# Editing a nanobody against a CopG-family ribbon-helix-helix protein

The site considered here, on a bacterial ribbon-helix-helix protein of the CopG family, poses a problem of mixed chemistry. Its largely helical surface places aromatic and aliphatic side chains among acidic, basic and amide groups, so a binder must cover nonpolar surface without burying polar groups that lack partners.

Target sequence: MNTVSVRLSAEELKKIRALSKQEGKGKSTVVRELIREGFIYKSLQAYREGRRSIGTLAQDLGISISATIDLLANFGIEAPVTYDDYLESVETLQRLK

Starting nanobody sequence: QVQLQESGGGLVQAGGSLRLSCAASGRISFIFGSGWYRQAPGKERELVATINSLGGTRYADSVRGRFTIARDNAKNTVYLQMNSLNPEDTAVYYCNAFIREEDSDLLYKYWGQGTQVTVSS

Backbone model:
Amino acid sequence: MNTVSVRLSAEELKKIRALSKQEGKGKSTVVRELIREGFIYKSLQAYREGRRSIGTLAQDLGISISATIDLLANFGIEAPVTYDDYLESVETLQRLK
Amino acid sequence: QVQLQESGGGLVQAGGSLRLSCAASGRISFIFGSGWYRQAPGKERELVATINSLGGTRYADSVRGRFTIARDNAKNTVYLQMNSLNPEDTAVYYCNAFIREEDSDLLYKYWGQGTQVTVSS
């Protein structure tokens, strides 16, 4: 385990204290959980912006590609659709030269 | 271990209303998204409605304007209010949720056992 120091605003500290009290958890535990949850949201955003593939996102989240597509749909993010199979079926083996 | 429990299904006359509930129990850290799906006999499961942790919702075209999904984070419960029901809404309704368990870095997808909704004409 490594230590990193960060400066927090008064508002951020108020939110951390409120969650700590509400959930009966230490402040450091609350912070670590928020970081883990924030990572998931940033990963979804990276996918939406094209900086991550569906496979990398699934790996980062620890769930299947199918479940990742469902989660993306929950957030209004459509998985890319590839219809190269139509073009491939039209390009028949008769054209090989 | 985390479990999802549906309730609120039953028999209702066409034009009536039902409210389904899906309560999540267990060691839950955060629920990233939940949804309601349905499966009629001989058909594939279809999406009905979803809600994410940011409050964004999504509905199937067939239920838009008639069904409302909502959540109560204090109770870890997701609701589906179904109004203006018709016989084509008859199905087993399942909830799911994407949940991060306490002390885990991993996200898991959970399903409930389902609740029957039957709409008679």

Residues are numbered sequentially along each chain, not by an antibody scheme. All structures and changes in binding are computed predictions, and none has been checked by measurement. Each variant is built on and compared with the template, the best design so far. The first template is the starting nanobody, which cannot be placed reliably on the target.

## 1. F98I

The CDR3 edit F98I is predicted to impair binding. It exchanges an aromatic ring for a smaller, branched hydrocarbon. Neither design has a dependable binding geometry, so contacts cannot explain the result.

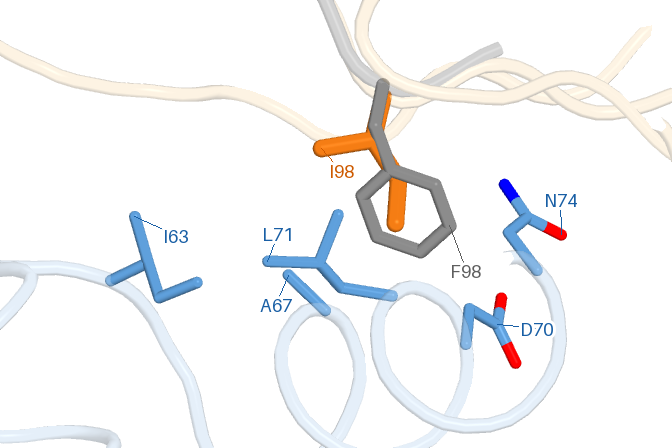
F98I near target Ile63, Ala67, Asp70 and Leu71, with the old side chain gray, the new one orange and target residues blue. These views use one predicted model apiece and draw its polar contacts as dashes; the discussion ignores those that don't recur across predictions.

## 2. S29K, F32K, D105T

With S29K, F32K and D105T, the variant ranks worse. CDR1 gains two lysines, one in place of an aromatic ring, and CDR3 loses an acid. This more positive nanobody still finds no clear position, despite the acidic groups at the site.

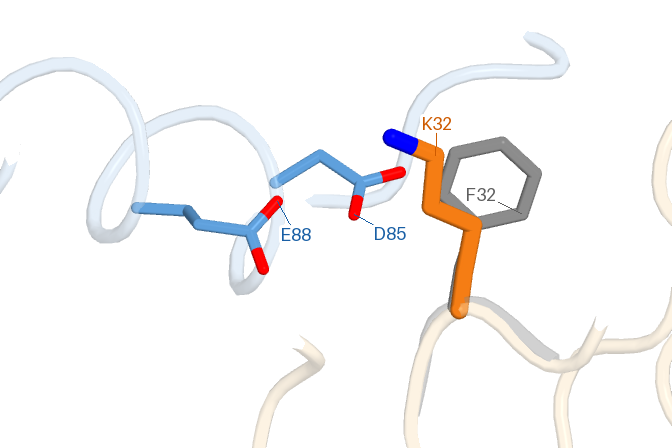
F32K with target Asp85 and Glu88, the template superposed on the variant's pose.

## 3. S34H, N52F, K109H

The predicted effect of S34H, N52F and K109H is negative. Each CDR receives a ring in place of a polar or charged side chain. Placement remains uncertain, and the edits cannot be judged separately.

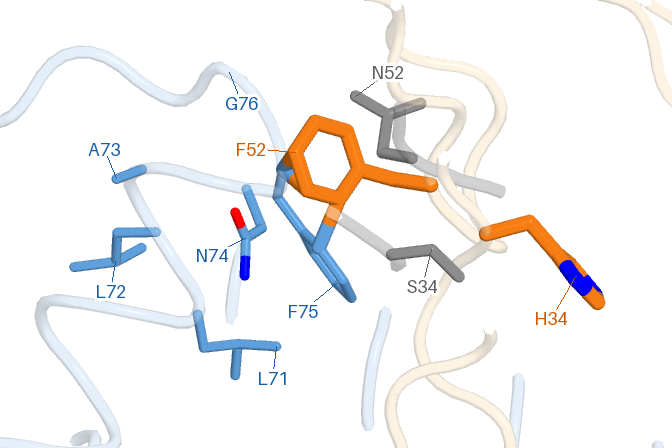
N52F and S34H beside the target stretch from Leu71 to Gly76.

## 4. F30Y, S34Y, I51E

Combining F30Y, S34Y and I51E is predicted to impair binding. CDR1 gains two tyrosines, while a hydrophobic CDR2 residue becomes an acid. No trustworthy interface emerges to show which change matters.

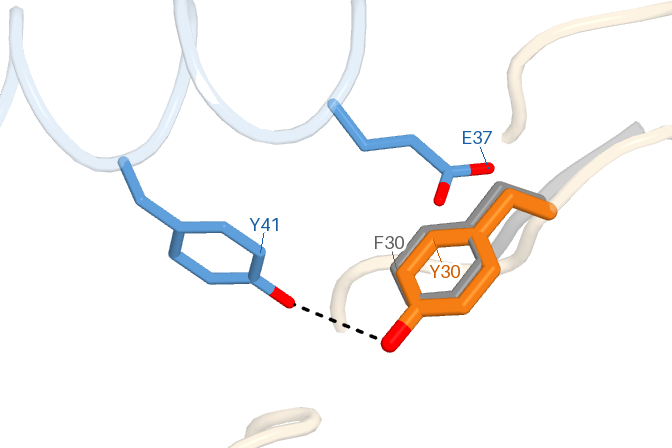
F30Y with target Glu37 and Tyr41.

## 5. G33F, L54Y, D105L

The variant carrying G33F, L54Y and D105L ranks worse. It adds aromatic bulk to CDR1 and CDR2 and replaces a CDR3 charge with hydrocarbon. This extra nonpolar surface does not produce a defined binding mode.

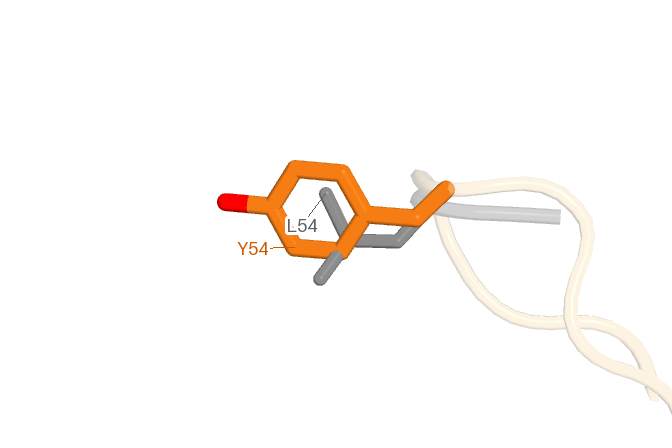
L54Y with the template superposed on the variant's pose and no target residue near enough to draw.

## 6. F32N, R58K, D105E

Together, F32N, R58K and D105E have a negative predicted effect. The CDR2 and CDR3 edits preserve charge, whereas the CDR1 edit trades a ring for a small amide. With the complex still ill-defined, the cause is unresolved.

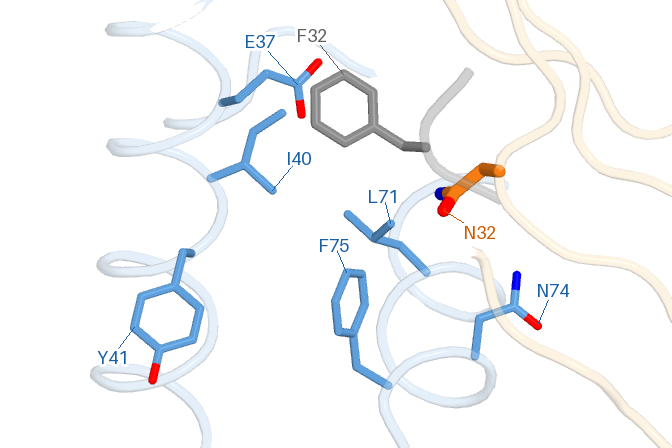
F32N among target Glu37, Ile40, Tyr41, Leu71 and Phe75.

## 7. L54H, R58N, L106E

L54H, R58N and L106E are predicted to impair binding. Leucines in CDR2 and CDR3 become polar, and the net charge moves in the negative direction. Again there are no reliable contacts to interpret.

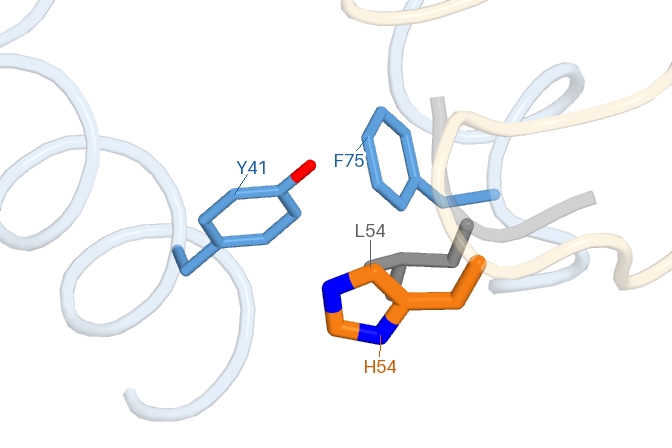
L54H beside target Tyr41 and Phe75.

## 8. F30G, G56K, L106H

Introducing F30G, G56K and L106H gives a variant that ranks worse. CDR1 gains a flexible glycine, CDR2 loses one, and CDR3 becomes more polar. The orientation stays uncertain, and the starting nanobody remains the template.

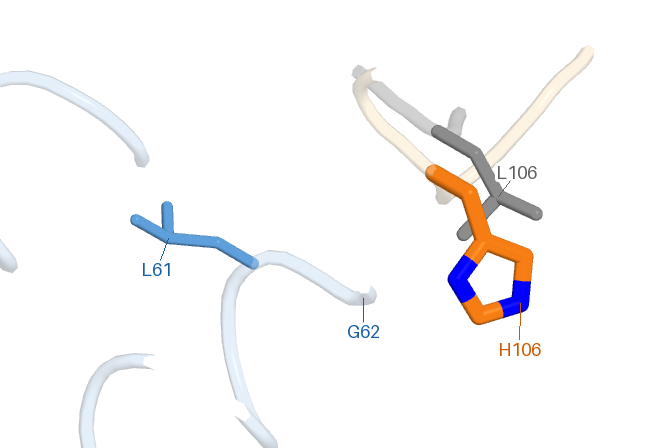
L106H near target Leu61 and Gly62.

## 9. F30S

F30S alone is predicted to improve binding greatly, and this variant becomes the template. The nanobody now adopts a defined pose, although its Ser30 in CDR1 only grazes target Glu37. Other residues supply the packing: binder Phe32 lies against target Glu37, Ile40, Tyr41 and Phe75, and binder Phe98 against target Ile63, Ala67, Asp70 and Leu71.

The serine's own contact hardly explains so large a gain. Removing the ring may allow CDR1 to settle onto the site. Tyrosine in variant 4 keeps that bulk, and glycine in variant 8 may loosen the loop, but accompanying edits obscure both comparisons.

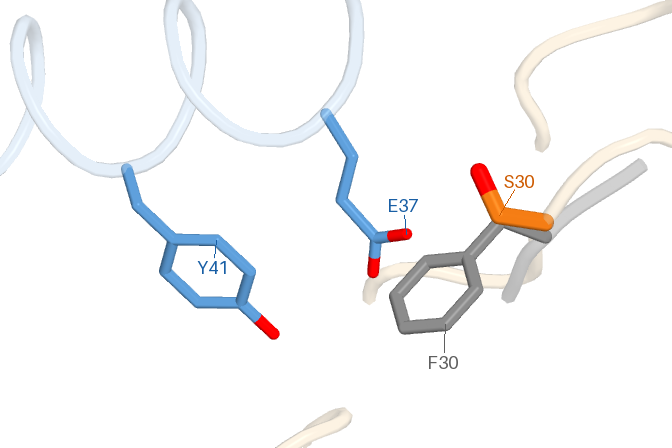
F30S with target Glu37 and Tyr41.

## 10. S29R, F32D, S34N

With S29R, F32D and S34N, all in CDR1, the modelled interface deteriorates sharply. In the template, binder Ser29 hydrogen-bonds to target Glu33, binder Ser34 brushes target Asn74, and binder Phe32 covers the patch around target Ile40. The variant loses its defined pose. An aspartate facing nonpolar surface and target Glu37 is a plausible cause, although it is not tested alone.

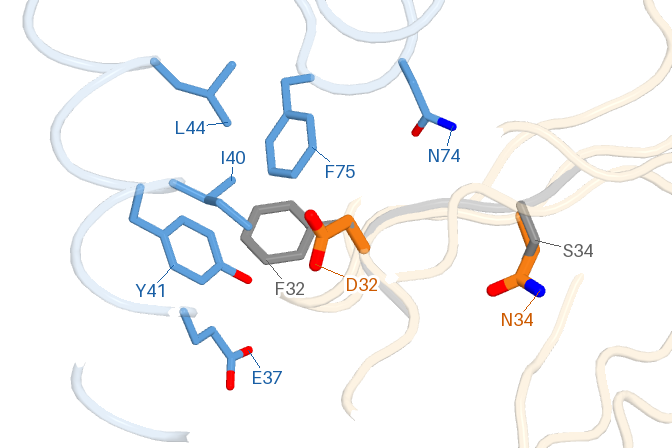
F32D and S34N superposed on the template's pose, with target Glu37, Ile40, Tyr41, Asn74 and Phe75.

## 11. L54I, F98S, L106S

The combination of L54I, F98S and L106S ranks far worse and cannot be placed reliably. It alters three packing residues of the binder: Leu54 against target Tyr41 and Phe75, Phe98 against the patch around target Ala67 and Leu71, and Leu106 against target Leu61 and Gly62. The serines probably cover too little nonpolar surface, and isoleucine's different branching may add to the loss.

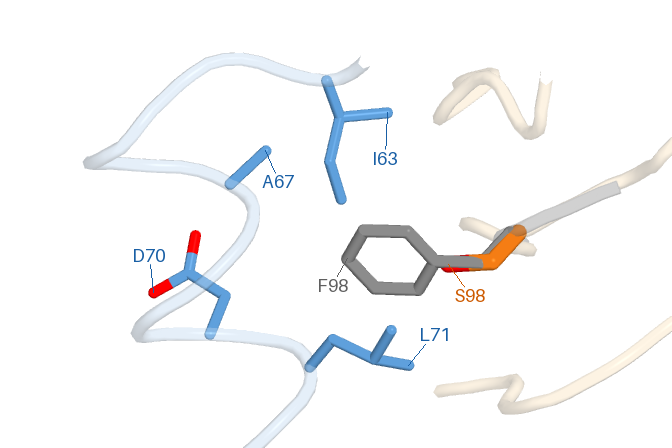
F98S superposed on the template's pose, with target Ile63, Ala67, Asp70 and Leu71.

## 12. R100Q, L106K, K109R

The predicted effect of R100Q, L106K and K109R is positive, and all three CDR3 edits enter the template. Binder Arg100 contacts target Ile40 and bonds to the backbone of target Glu33, but also lies against the like-charged target Arg36. Neutral Gln100 stays against that arginine and hydrogen-bonds to its backbone, plausibly relieving repulsion.

Binder Lys106 keeps the leucine's packing and adds hydrogen bonds to the backbone of target Gln59 and Asp60. Binder Arg109 preserves the salt bridge to target Asp70 and also rests against it. The gain, which belongs to the set, comes despite losing the bond from binder Ser29 to target Glu33 and a salt bridge from binder Asp105 to target Arg36.

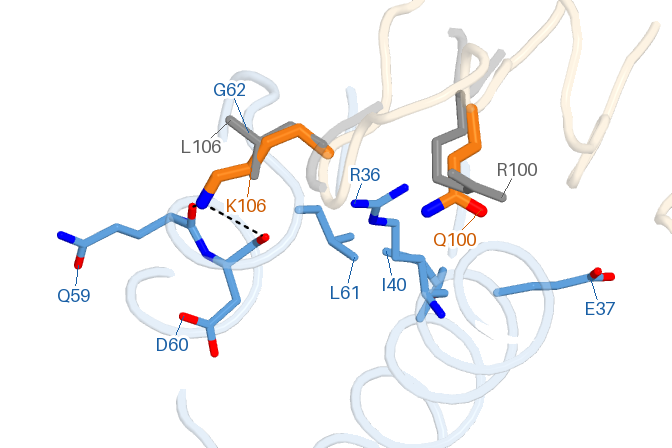
L106K and R100Q with target Arg36, Glu37, Ile40 and Gln59 through Gly62.

## 13. T50S, S53D, R109N

T50S, S53D and R109N are predicted to impair binding severely, leaving no dependable pose. In the template, binder Thr50 lightly contacts target Asn74, binder Ser53 hydrogen-bonds to target Tyr41, and binder Arg109 pairs with target Asp70. Asparagine cannot keep that salt bridge, and the new CDR2 aspartate may be repelled by target Glu37. Their shares of the loss are unknown.

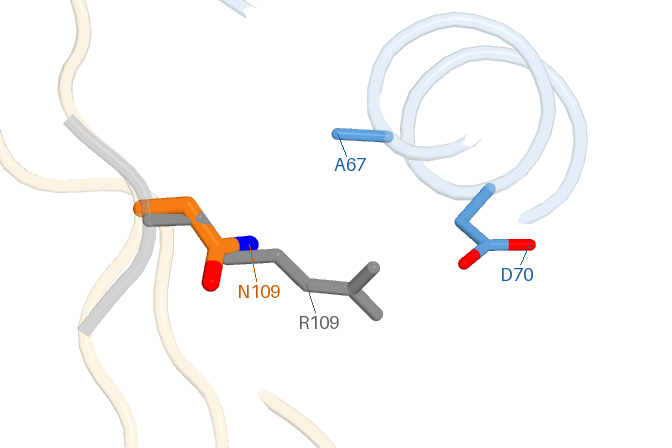
R109N superposed on the template's pose, with target Ala67 and Asp70.

## 14. F32L

The single edit F32L ranks far worse. The template's Phe32 lies against target Glu37, Ile40 and Tyr41, whereas leucine no longer reaches Tyr41. Binder Ser30 also loses a hydrogen bond to target Glu37, and new bonds to target Arg36 and Asn74 do not compensate. Since leucine is also hydrophobic, this isolated edit suggests that the patch needs the reach and flat face of an aromatic ring.

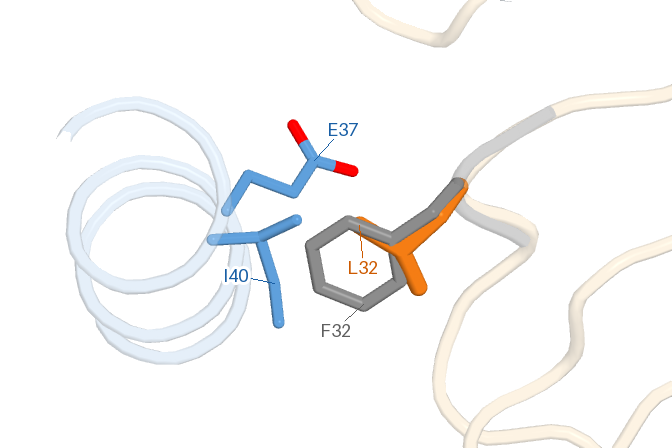
F32L with target Glu37 and Ile40, the template superposed on the variant's pose.

## 15. G33V, Q100F, R109I

With G33V, Q100F and R109I, the modelled interface improves, and the variant becomes the template. Where binder Gly33 only skims target Asn74, valine sits against both Asn74 and Phe75. Binder Phe100 gives up the glutamine's hydrogen bond but covers target Ile40 as well as Arg36, without restoring a positive charge. Binder Ile109 stays against target Asp70 but forfeits the salt bridge.

The pose shifts, bringing binder Phe32 to target Leu71 and letting binder Ser29 bond to target Lys25 and Glu33. Hydrogen bonds from binder Ser30 to target Glu37 and from binder Asn52 to target Asn74 disappear. Broader nonpolar contact plausibly outweighs the polar losses, though no single edit can be credited.

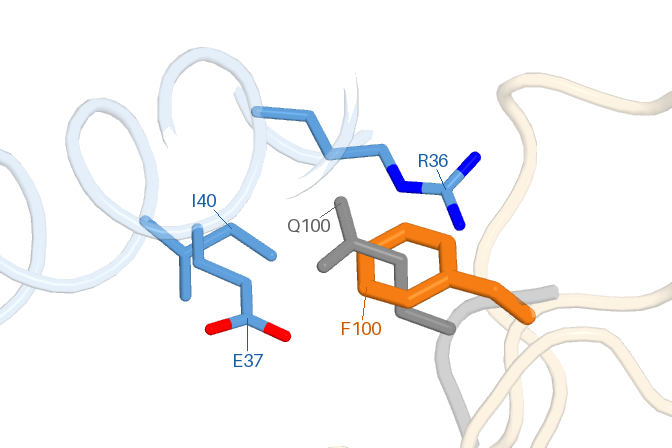
Q100F with target Arg36, Glu37 and Ile40.

## 16. F32L, N52Y, S104D

F32L, N52Y and S104D have a negative predicted effect. Binder Leu32 loses the ring's contacts with target Tyr41 and Leu71. Binder Asp104 makes no steady contact, whereas the serine's backbone bonds to target Arg36. Binder Tyr52 retains contact with target Phe75 and adds packing and a hydrogen bond at target Asn74, while other hydrogen bonds rearrange. The result agrees with variant 14, but leaves the value of the tyrosine open.

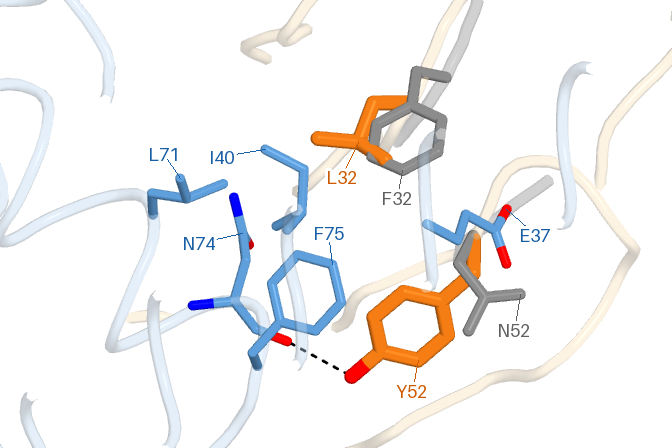
F32L and N52Y with target Glu37, Ile40, Leu71, Asn74 and Phe75, the template superposed on the variant's pose.

## 17. S34T, L54I, N96P

After S34T, L54I and N96P, the modelled interface deteriorates greatly and the placement becomes uncertain. The template's Ser34 grazes target Asn74, its Asn96 hydrogen-bonds to the same residue, and its Leu54 leans on target Tyr41. Proline removes the bonding amide and may distort the base of CDR3. L54I also occurs in variant 11, but is never tested alone.

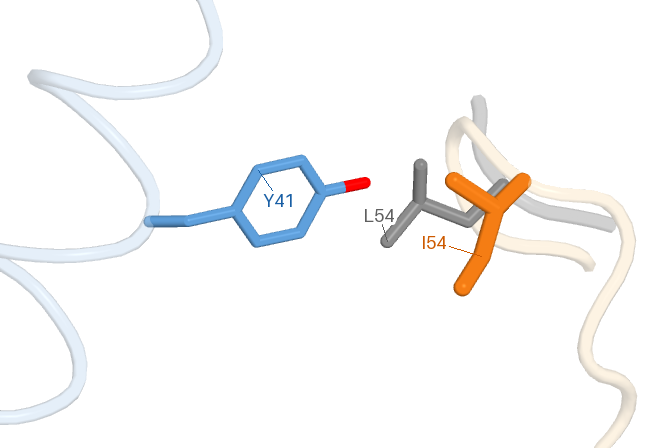
L54I superposed on the template's pose, with target Tyr41.

## The final design and the target's preferences

Variant 15 is the best design overall, ranking far better than the start with a confidently modelled interface. Relative to the starting nanobody, it carries F30S, G33V, R100F, L106K and K109I.

Final sequence: QVQLQESGGGLVQAGGSLRLSCAASGRISSIFVSGWYRQAPGKERELVATINSLGGTRYADSVRGRFTIARDNAKNTVYLQMNSLNPEDTAVYYCNAFIFEEDSDKLYIYWGQGTQVTVSS

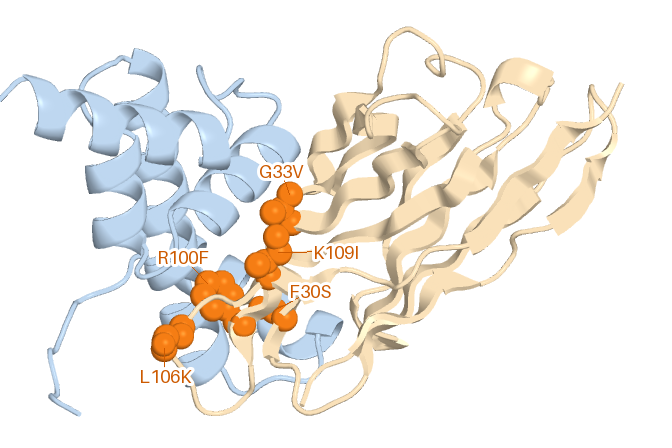
The final complex, with the target pale blue, the binder pale orange and side chains that differ from the start as orange spheres.

The predictions favor an aromatic core in the binder: Phe32 against target Ile40, Tyr41, Leu71 and Phe75, Phe98 against target Ala67, Asp70 and Leu71, and Phe100 against target Arg36 and Ile40. The evidence is most direct for Phe32. Binder Val33, Leu54 and Ile109 extend this core with aliphatic contacts. Serine is strongly favored over phenylalanine at binder position 30, probably indirectly, since it makes no notable contact in the final model.

Neutral polar side chains supply hydrogen bonds around the core. Binder Ser29 engages target Glu33 and Arg36, binder Ser53 engages target Glu37 and Tyr41, and the binder's Thr50, Asn96 and framework Tyr37 converge on target Asn74.

The predictions disfavor replacing binder Phe32, even with leucine. Less directly, from combined edits, they also argue against a small polar residue at binder position 98, an acid at 53, proline at 96 and a positive charge at 100 facing target Arg36.